# A nanobody at the Leu50 and Leu67 face of Q9FT69

The starting design is a nanobody that lies against its target, UniProt Q9FT69, using both its CDR loops and its framework. All structures and binding effects described here are inferred by computation, not observed.

Target: LSTWVAHKDCLVLAATGSGKSLCFQIPALLTGKVVVVISPLISLMHDQCLKLSRHKVSACFLGSGQLDNCIEEKAMQGMYQIIYVCPETVVRLIKPLQKLAKTHGIALFAIDEAHCVSKWGHDFRPHYRKLSVLRENFCASNLEFLEYDVPIMALTATATVNVQEDILESLHLSKET

Starting nanobody: QLQLVETGGGLVKPGGSLRLSCVVSGFTFSSYQMAWVRQAPGKELEWVSSIIPSGGRIAYRDSVKGRFTISTDNAKNTLYLQMSSLKPEDTAVYYCARYSKDMMKTLDDYWGQGTQVTVSS

A model of the two together, with the target as the first chain:
């Protein structure tokens, strides 16, 4: 958690069920800024939203399985603290997310199940390889209202050294810590 | 008074079928998105399927897609879940729920008592 306070990217290696999701949920609560979480499955995102609602945290999910057409508009207006989104959907929403970053602030992008970026992993998903656009489109050099790059937090429960390197390289993350 | 009553659960063998029903009262059924959720012993709540009764839009959890079918009878204010090709991992208490209009919640606090589905040899 201290890494995102210093405005740096990080890779979190934590077992399933160890509270990995708190790494991105706490920044949303502490800063009052939006956290955007990229996740590979609508069911995982829906289950997380159910869990968060029991703790009075406003959260939504966006993707092909979201049946309420109004949720995306409300999310881009800053009405949710945590926005879960599929990889392909976040790419479509780059411009609205830049506006959200200007009006409400984005504390970080969390890439959950980051091993999906690697062909060497057990669960490769090609859309994950396109997530390098987050660095490109949310850096201080490209957006004048940003003082610092929006941090990217990659999270995975299991990753060999080869997979870890592929995550860092493919997502253009710094290799600090 | 808002009420949701689930029925149709039971004990079935793997590969079997059940049809769950949820009769609702106290609100205009067709105005709300509805869901089936489930909870296995010692496990967290899982979303299973959702439907917008008025528009016919439907979503399924990947693990049940192709095996479960959600539907409604709006004249009877009834939500259904047709389950086929049941597996032991489908064992759970199944609840029907209404989506909340409160931005701080996903589903409303009022659920039925649930109906037990047990899949075992």
């Amino acid at each position: 958690l201290s890494t995102w306070v210093a405005h740096k990217d990080c890779l979190v290696l934590a077992a399933t069920g160890s509270g990995k999701s708190l790494c991105f949920q706490i920044p949303a609560l502490l800063t009052g800024k939006v956290v955007v979480v990229i996740s590979p499955l609508i069911s995982l995102m829906h289950d997380q939203c159910l869990k968060l609602s029991r703790h009075k945290v406003s959260a939504c999910f966006l993707g092909s399985g979201q049946l309420d057409n109004c949720i995306e508009e409300k999310a881009m207006q800053g009405m949710y603290q945590i926005i879960y989104v599929c990889p392909e959907t976040v790419v479509r929403l780059i411009k609205p997310l830049q506006k959200l970053a200007k009006t409400h602030g984005i504390a970080l992008f969390a890439i959950d199940e980051a091993h999906c970026v690697s062909k060497w992993g057990h669960d490769f998903r090609p859309h994950y390889r396109k997530l390098s656009v987050l660095r490109e489109n949310f850096c201080a050099s490209n957006l004048e209202f940003l003082e610092y790059d929006v941090p990217i937090m990659a999270l995975t429960a299991t990753a060999t050294v080869n997979v870890q390197e592929d995550i860092l390289e493919s997502l253009h993350l710094s290799k600090e810590t | 008074q808002l009420q949701l009553v689930e029925t149709g659960g039971g004990l079935v063998k793997p590969g079997g079928s059940l049809r769950l029903s949820c009769v609702v009262s106290g609100f205009t059924f067709s105005s709300y998105q509805m869901a089936w959720v489930r909870q296995a012993p010692g496990k967290e709540l899982e979303w299973v399927s959702s439907i917008i009764p008025s528009g016919g839009r439907i979503a399924y959890r990947d693990s049940v897609k192709g095996r479960f079918t959600i539907s409604t009878d709006n004249a009877k204010n009834t939500l259904y879940l047709q389950m086929s090709s049941l597996k032991p991992e489908d064992t759970a208490v199944y609840y029907c729920a209404r989506y909340s209009k409160d931005m701080m919640k996903t589903l409303d606090d009022y659920w039925g008592q649930g109906t037990q589905v047990t899949v075992s040899s």

Numbering runs sequentially along each chain, without an antibody scheme. Binder Gln33 in CDR1 and Ile52, Arg57 and Ala59 in CDR2 gather around Leu67, on a target loop. Framework Trp47 rests on the target's helical Ile42, Ser43 and His46, while binder Arg61 forms a salt bridge with target Asp47. CDR3 covers target His46 and Leu50 and reaches across to Met79 and Tyr80.

## CDR2 and the neighbouring helical face

Trial 1 is p.Ser50Phe, in CDR2. Once it is made, the binder is predicted to grip far more loosely than the start. Ser50 only grazes target His46 and Leu67, and with phenylalanine no reliable binding arrangement emerges. The ring is probably too bulky for this spot. The start remains the working design.

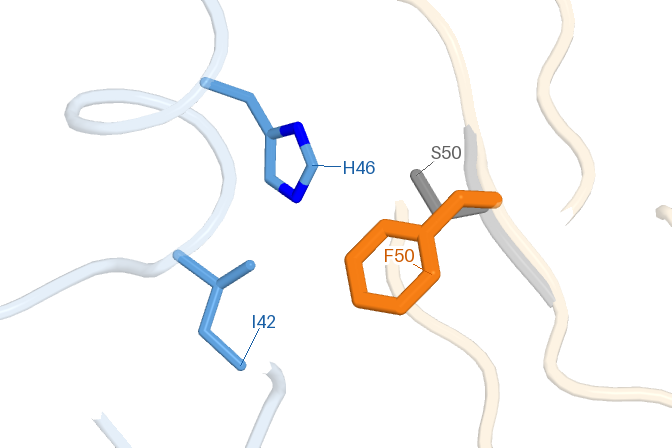
The p.Ser50Phe site by target Ile42 and His46, with the old binder laid onto the new pose; the old side chain is gray, the new orange and target residues blue. Dashes in these pictures mark polar contacts in a single prediction; some don't hold up in repeat predictions, and the text doesn't count them.

In trial 2, p.Ile52Leu is computed to be harmful to binding. Ile52 leans on target Leu67, whereas the leucine variant cannot be placed with confidence. Size and hydrophobicity are conserved, so the shifted branch may matter, but there are no dependable contacts to confirm it. Ile52 stays.

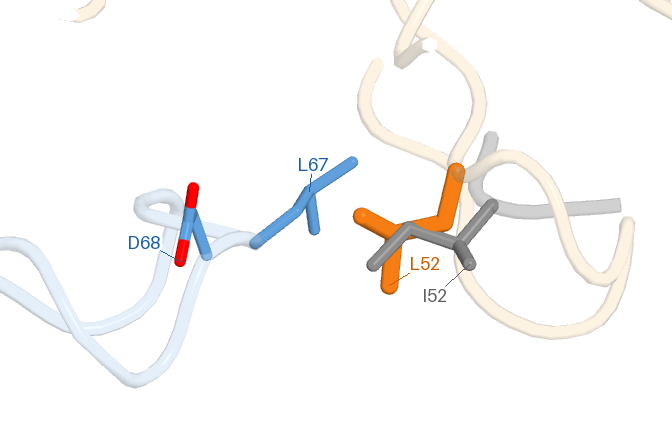
The p.Ile52Leu site with target Leu67 and Asp68.

For trial 3, swap in p.Ser50Asn and p.Asp108Phe, and the nanobody ends up a stronger predicted binder. Asn50 settles against target Leu67, which serine only brushed. In CDR3, Asp108 had no steady partner, while Phe108 lies on target His46 and Leu50. Framework Leu45 and Trp111 also close onto that leucine, though binder Ala59 leaves target Leu67. Burying a hydrophobic patch plausibly helps, but neither mutation is tested alone. Both enter the working design.

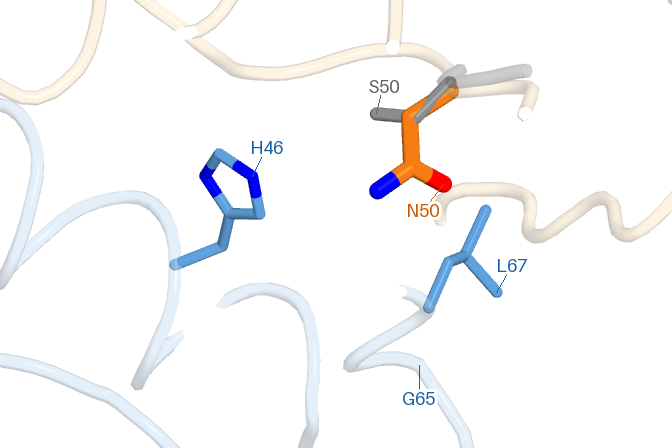
The p.Ser50Asn site with target His46, Gly65 and Leu67.

Trial 4 sets p.Ile52Leu with p.Arg57Val against the working design, and its predicted binding is judged far worse. Both original residues touch target Leu67, and Arg57 also hydrogen-bonds to its backbone and to target Asn69. The variant finds no convincing pose. Valine lacks arginine's reach and side-chain donors, which may add to the cost already seen for Leu52. Neither is kept.

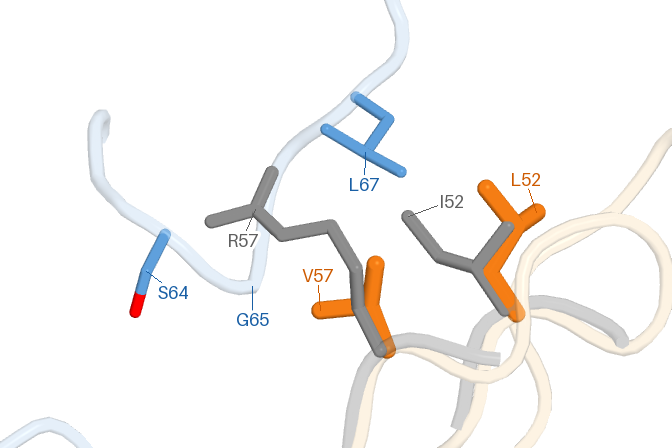
The p.Arg57Val and p.Ile52Leu sites by target Ser64, Gly65 and Leu67, with the old binder laid onto the new pose.

Trial 5 pairs p.Ile52Asn with p.Leu107Met. Once they are in the sequence, affinity is expected to be slightly higher. Asn52 keeps isoleucine's contact with target Leu67. In CDR3, Met107 retains leucine's contact with target Leu50 and its backbone hydrogen bond to Ser53, and extends to target His46, Cys49 and Phe61. Its flexible chain seems suited to the space between helix and strand, although the gain belongs to the pair. Both are carried forward.

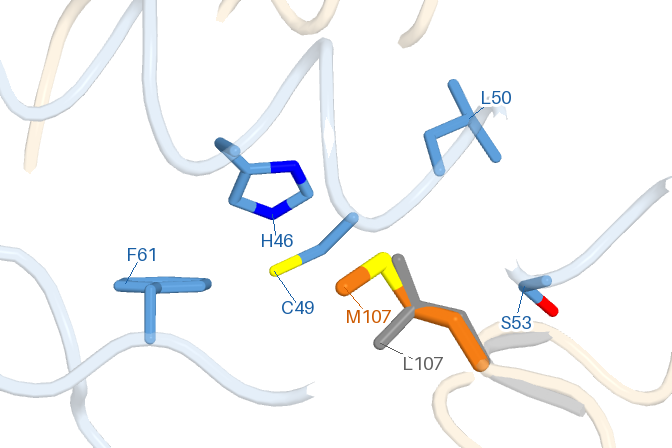
The p.Leu107Met site with target His46, Cys49, Leu50, Ser53 and Phe61.

Trial 6 is p.Phe108His, and the modelled grip is about as tight as the working design's. Histidine stays on target Leu50 but gives up His46, which gains a hydrogen bond from binder Trp47. Framework Val37 replaces Leu45 against target Leu50. A smaller, more polar ring appears tolerable when its neighbours adjust. Phe108 is retained.

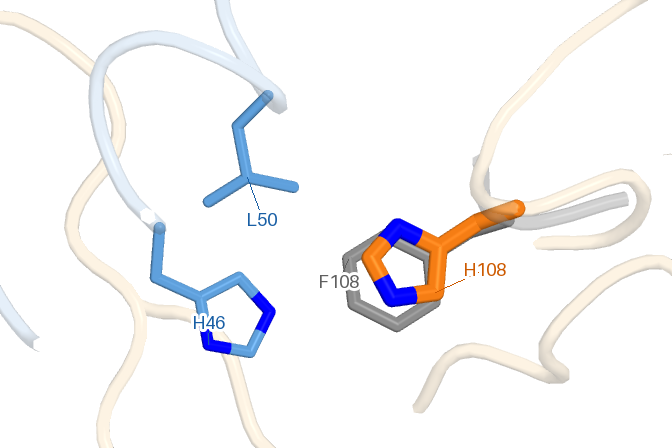
The p.Phe108His site with target His46 and Leu50.

## Around the target's Leu67 loop

In trial 7, p.Ala59Ser in CDR2 is predicted to be slightly harmful. Alanine skims target Gly65, and serine makes only glancing contact with Ile42, Ser64, Gly65 and Leu67. Binder Gln33 gains a hydrogen bond to the target's Leu67 backbone, and binder Glu44 a salt bridge to target Arg54, so the contacts do not explain the small loss. Ala59 stays.

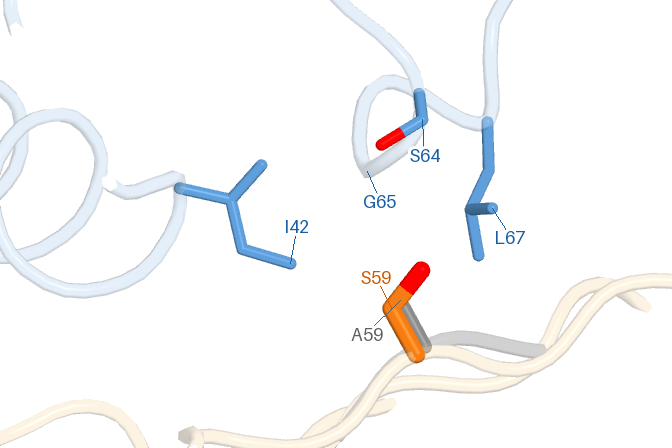
The p.Ala59Ser site with target Ile42, Ser64, Gly65 and Leu67.

Swap in p.Gln33Asn for trial 8, and the model gives a stronger binder. This CDR1 position touches target Leu67 before and after, while binder Asn52 loses its contact there. The shorter amide may fit more easily beside the loop, but the contacts offer no clear reason. Asn33 joins the working design.

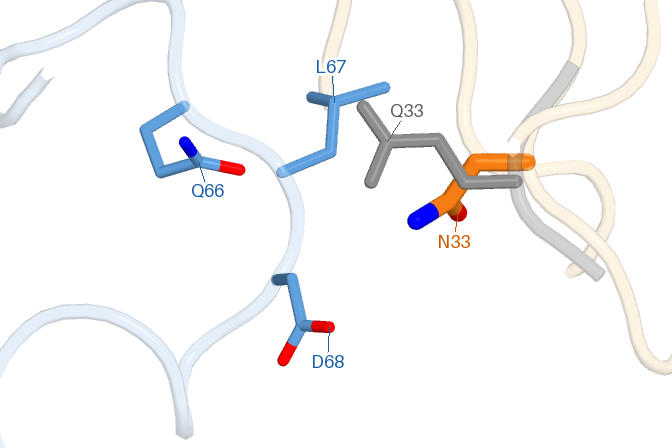
The p.Gln33Asn site with target Gln66, Leu67 and Asp68.

## CDR3, from target Ser53 to Tyr80

Trial 9 compares p.Met103Phe with the working design, and computed binding is equivalent. Met103 at this stage touches target Ile71. Phenylalanine meets target Lys74 and Met79 instead, while binder Met104 loses Met79 and Tyr80. This looks like an even exchange of contacts, and it is not adopted.

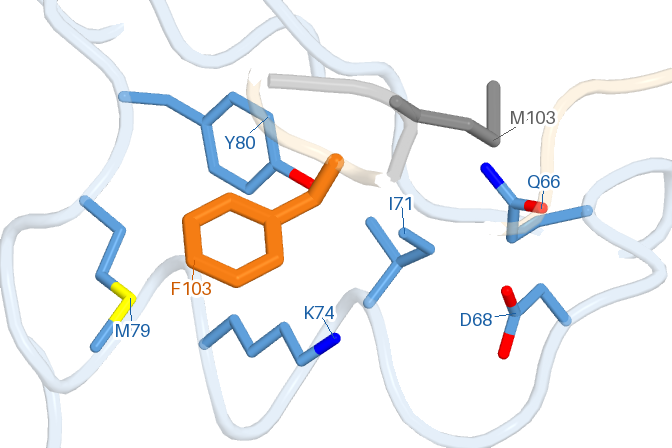
The p.Met103Phe site with target residues including Ile71, Lys74, Met79 and Tyr80.

Once p.Thr106Asn is in the sequence, in trial 10, predicted affinity is essentially unchanged. Threonine hydrogen-bonds to target Ser53, whereas asparagine merely brushes Ser53 and Lys56. Either that bond is worth little, or a new contact between binder Met103 and target Tyr80 offsets it. Thr106 remains.

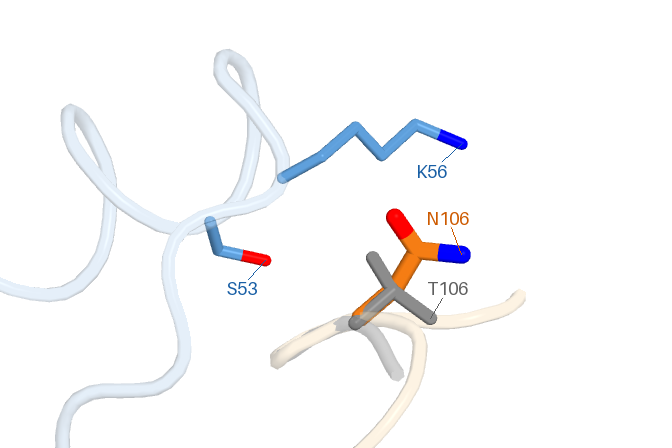
The p.Thr106Asn site with target Ser53 and Lys56.

Trial 11 is p.Met103Trp, and the binder is expected to grip more tightly than the working design. Tryptophan keeps methionine's contact with target Ile71 and adds Cys60 and Phe61 on the strand and Gln66 and Tyr80 in the loops. The broad indole apparently spans a surface that neither methionine nor phenylalanine covers, outweighing the loss of binder Arg57's hydrogen bond to the target's Leu67 backbone. Trp103 is carried forward.

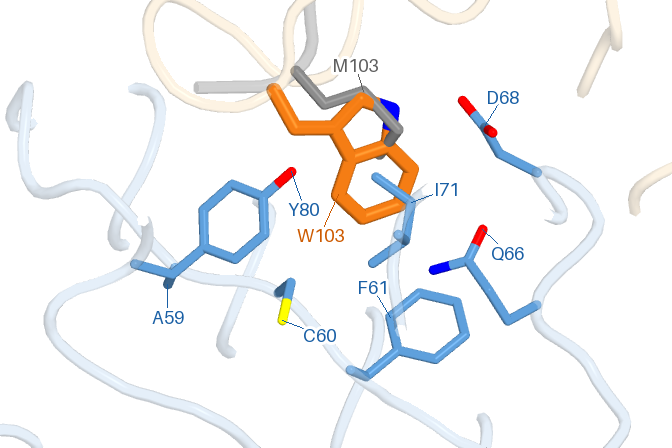
The p.Met103Trp site with target residues including Cys60, Phe61, Gln66, Ile71 and Tyr80.

## Across the loop, helix and strand

In trial 12, p.Asn50Phe is computed to be very harmful. Asn50 by now hydrogen-bonds to the backbone of target Gly65 and touches Leu67. Phenylalanine contacts target Ile42, His46, Gly65 and Leu67 but cannot make that bond. Binder Arg57, Trp103 and Met107 also lose target Asn69, Gln66 and Phe61, respectively. Together with trial 1, this suggests that a ring here unsettles the surrounding interface. Asn50 stays.

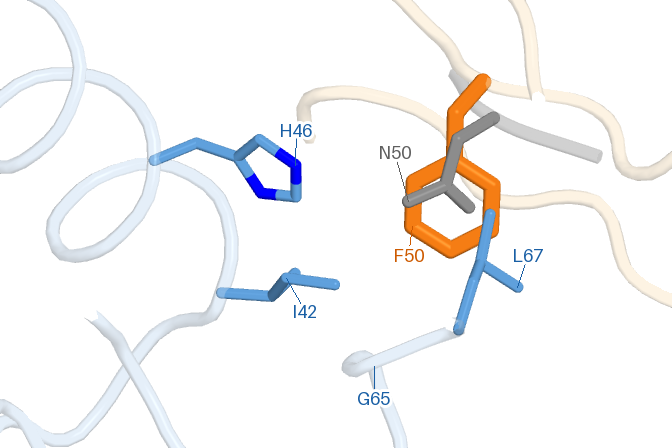
The p.Asn50Phe site with target Ile42, His46, Gly65 and Leu67.

For trial 13, swap in p.Ala59Phe and p.Phe108Glu, and the result is a far weaker predicted binder. Phe59 presses on target Ser64, Gly65 and Leu67, a loop alanine hardly reached, and binder Arg57 comes off Leu67. Glu108 keeps target Leu50 but loses His46, and framework Leu45 leaves target Leu50 and Arg54. Crowding at the loop, a charge on the hydrophobic patch, or both could be responsible. Neither mutation is kept.

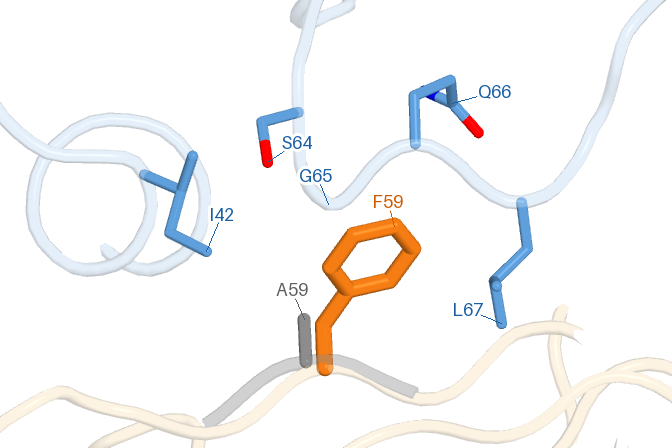
The p.Ala59Phe site with target Ile42, Ser64, Gly65, Gln66 and Leu67.

Trial 14 combines p.Asn33Met and p.Trp103Thr, and its modelled binding is judged worse than the working design's. Met33 adds target Asp68 to the Leu67 contact. Thr103 keeps target Ile71 and Tyr80, hydrogen-bonding to the latter, but loses Cys60, Phe61 and Gln66. Binder Met107 also slips off Phe61. Uncovering the strand is a likely cost, though methionine's share cannot be separated. The working design is unchanged.

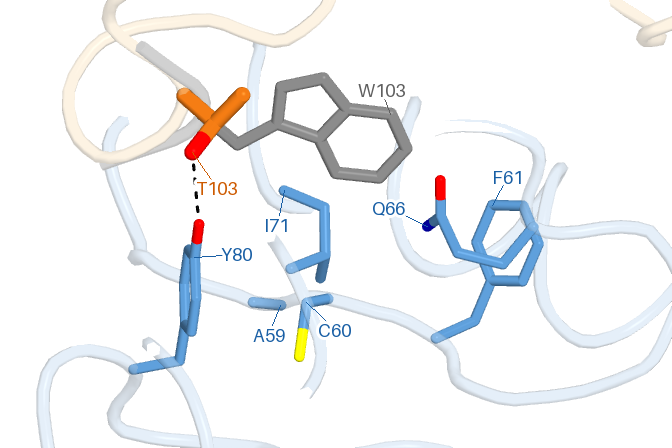
The p.Trp103Thr site with target residues including Cys60, Phe61, Gln66, Ile71 and Tyr80.

## The interface as a whole

The best design in the series is that of trial 11, predicted to bind far better than the start, with a confidently modelled interface. It carries p.Gln33Asn, p.Ser50Asn, p.Ile52Asn, p.Met103Trp, p.Leu107Met and p.Asp108Phe.

Final nanobody: QLQLVETGGGLVKPGGSLRLSCVVSGFTFSSYNMAWVRQAPGKELEWVSNINPSGGRIAYRDSVKGRFTISTDNAKNTLYLQMSSLKPEDTAVYYCARYSKDWMKTMFDYWGQGTQVTVSS

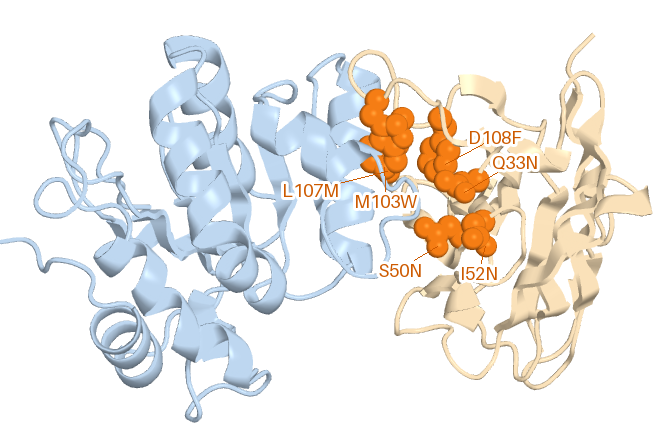
The whole final complex, with the target pale blue, the binder pale orange and side chains that differ from the start as orange spheres.

Around the target's Leu67 loop, the predictions favor compact binder residues: asparagine at 33 and 50, alanine at 59, and asparagine accepted at 52, with Arg57 reaching in to hydrogen-bond. Over target His46 and Leu50, they favor a flexible hydrophobic chain at 107 and a ring at 108, either phenylalanine or histidine, supported by binder Tyr99 and framework Leu45, Trp47, Arg61 and Trp111. Between the target's strand and Tyr80, they favor tryptophan at 103.

They argue against phenylalanine at binder position 50 and leucine at 52. Valine at 57, phenylalanine at 59, glutamate at 108, methionine at 33 and threonine at 103 are suspect too, though each is seen only in a pair. Overall, the predictions favor large side chains over the helix and strand, and modest ones close beside the loop.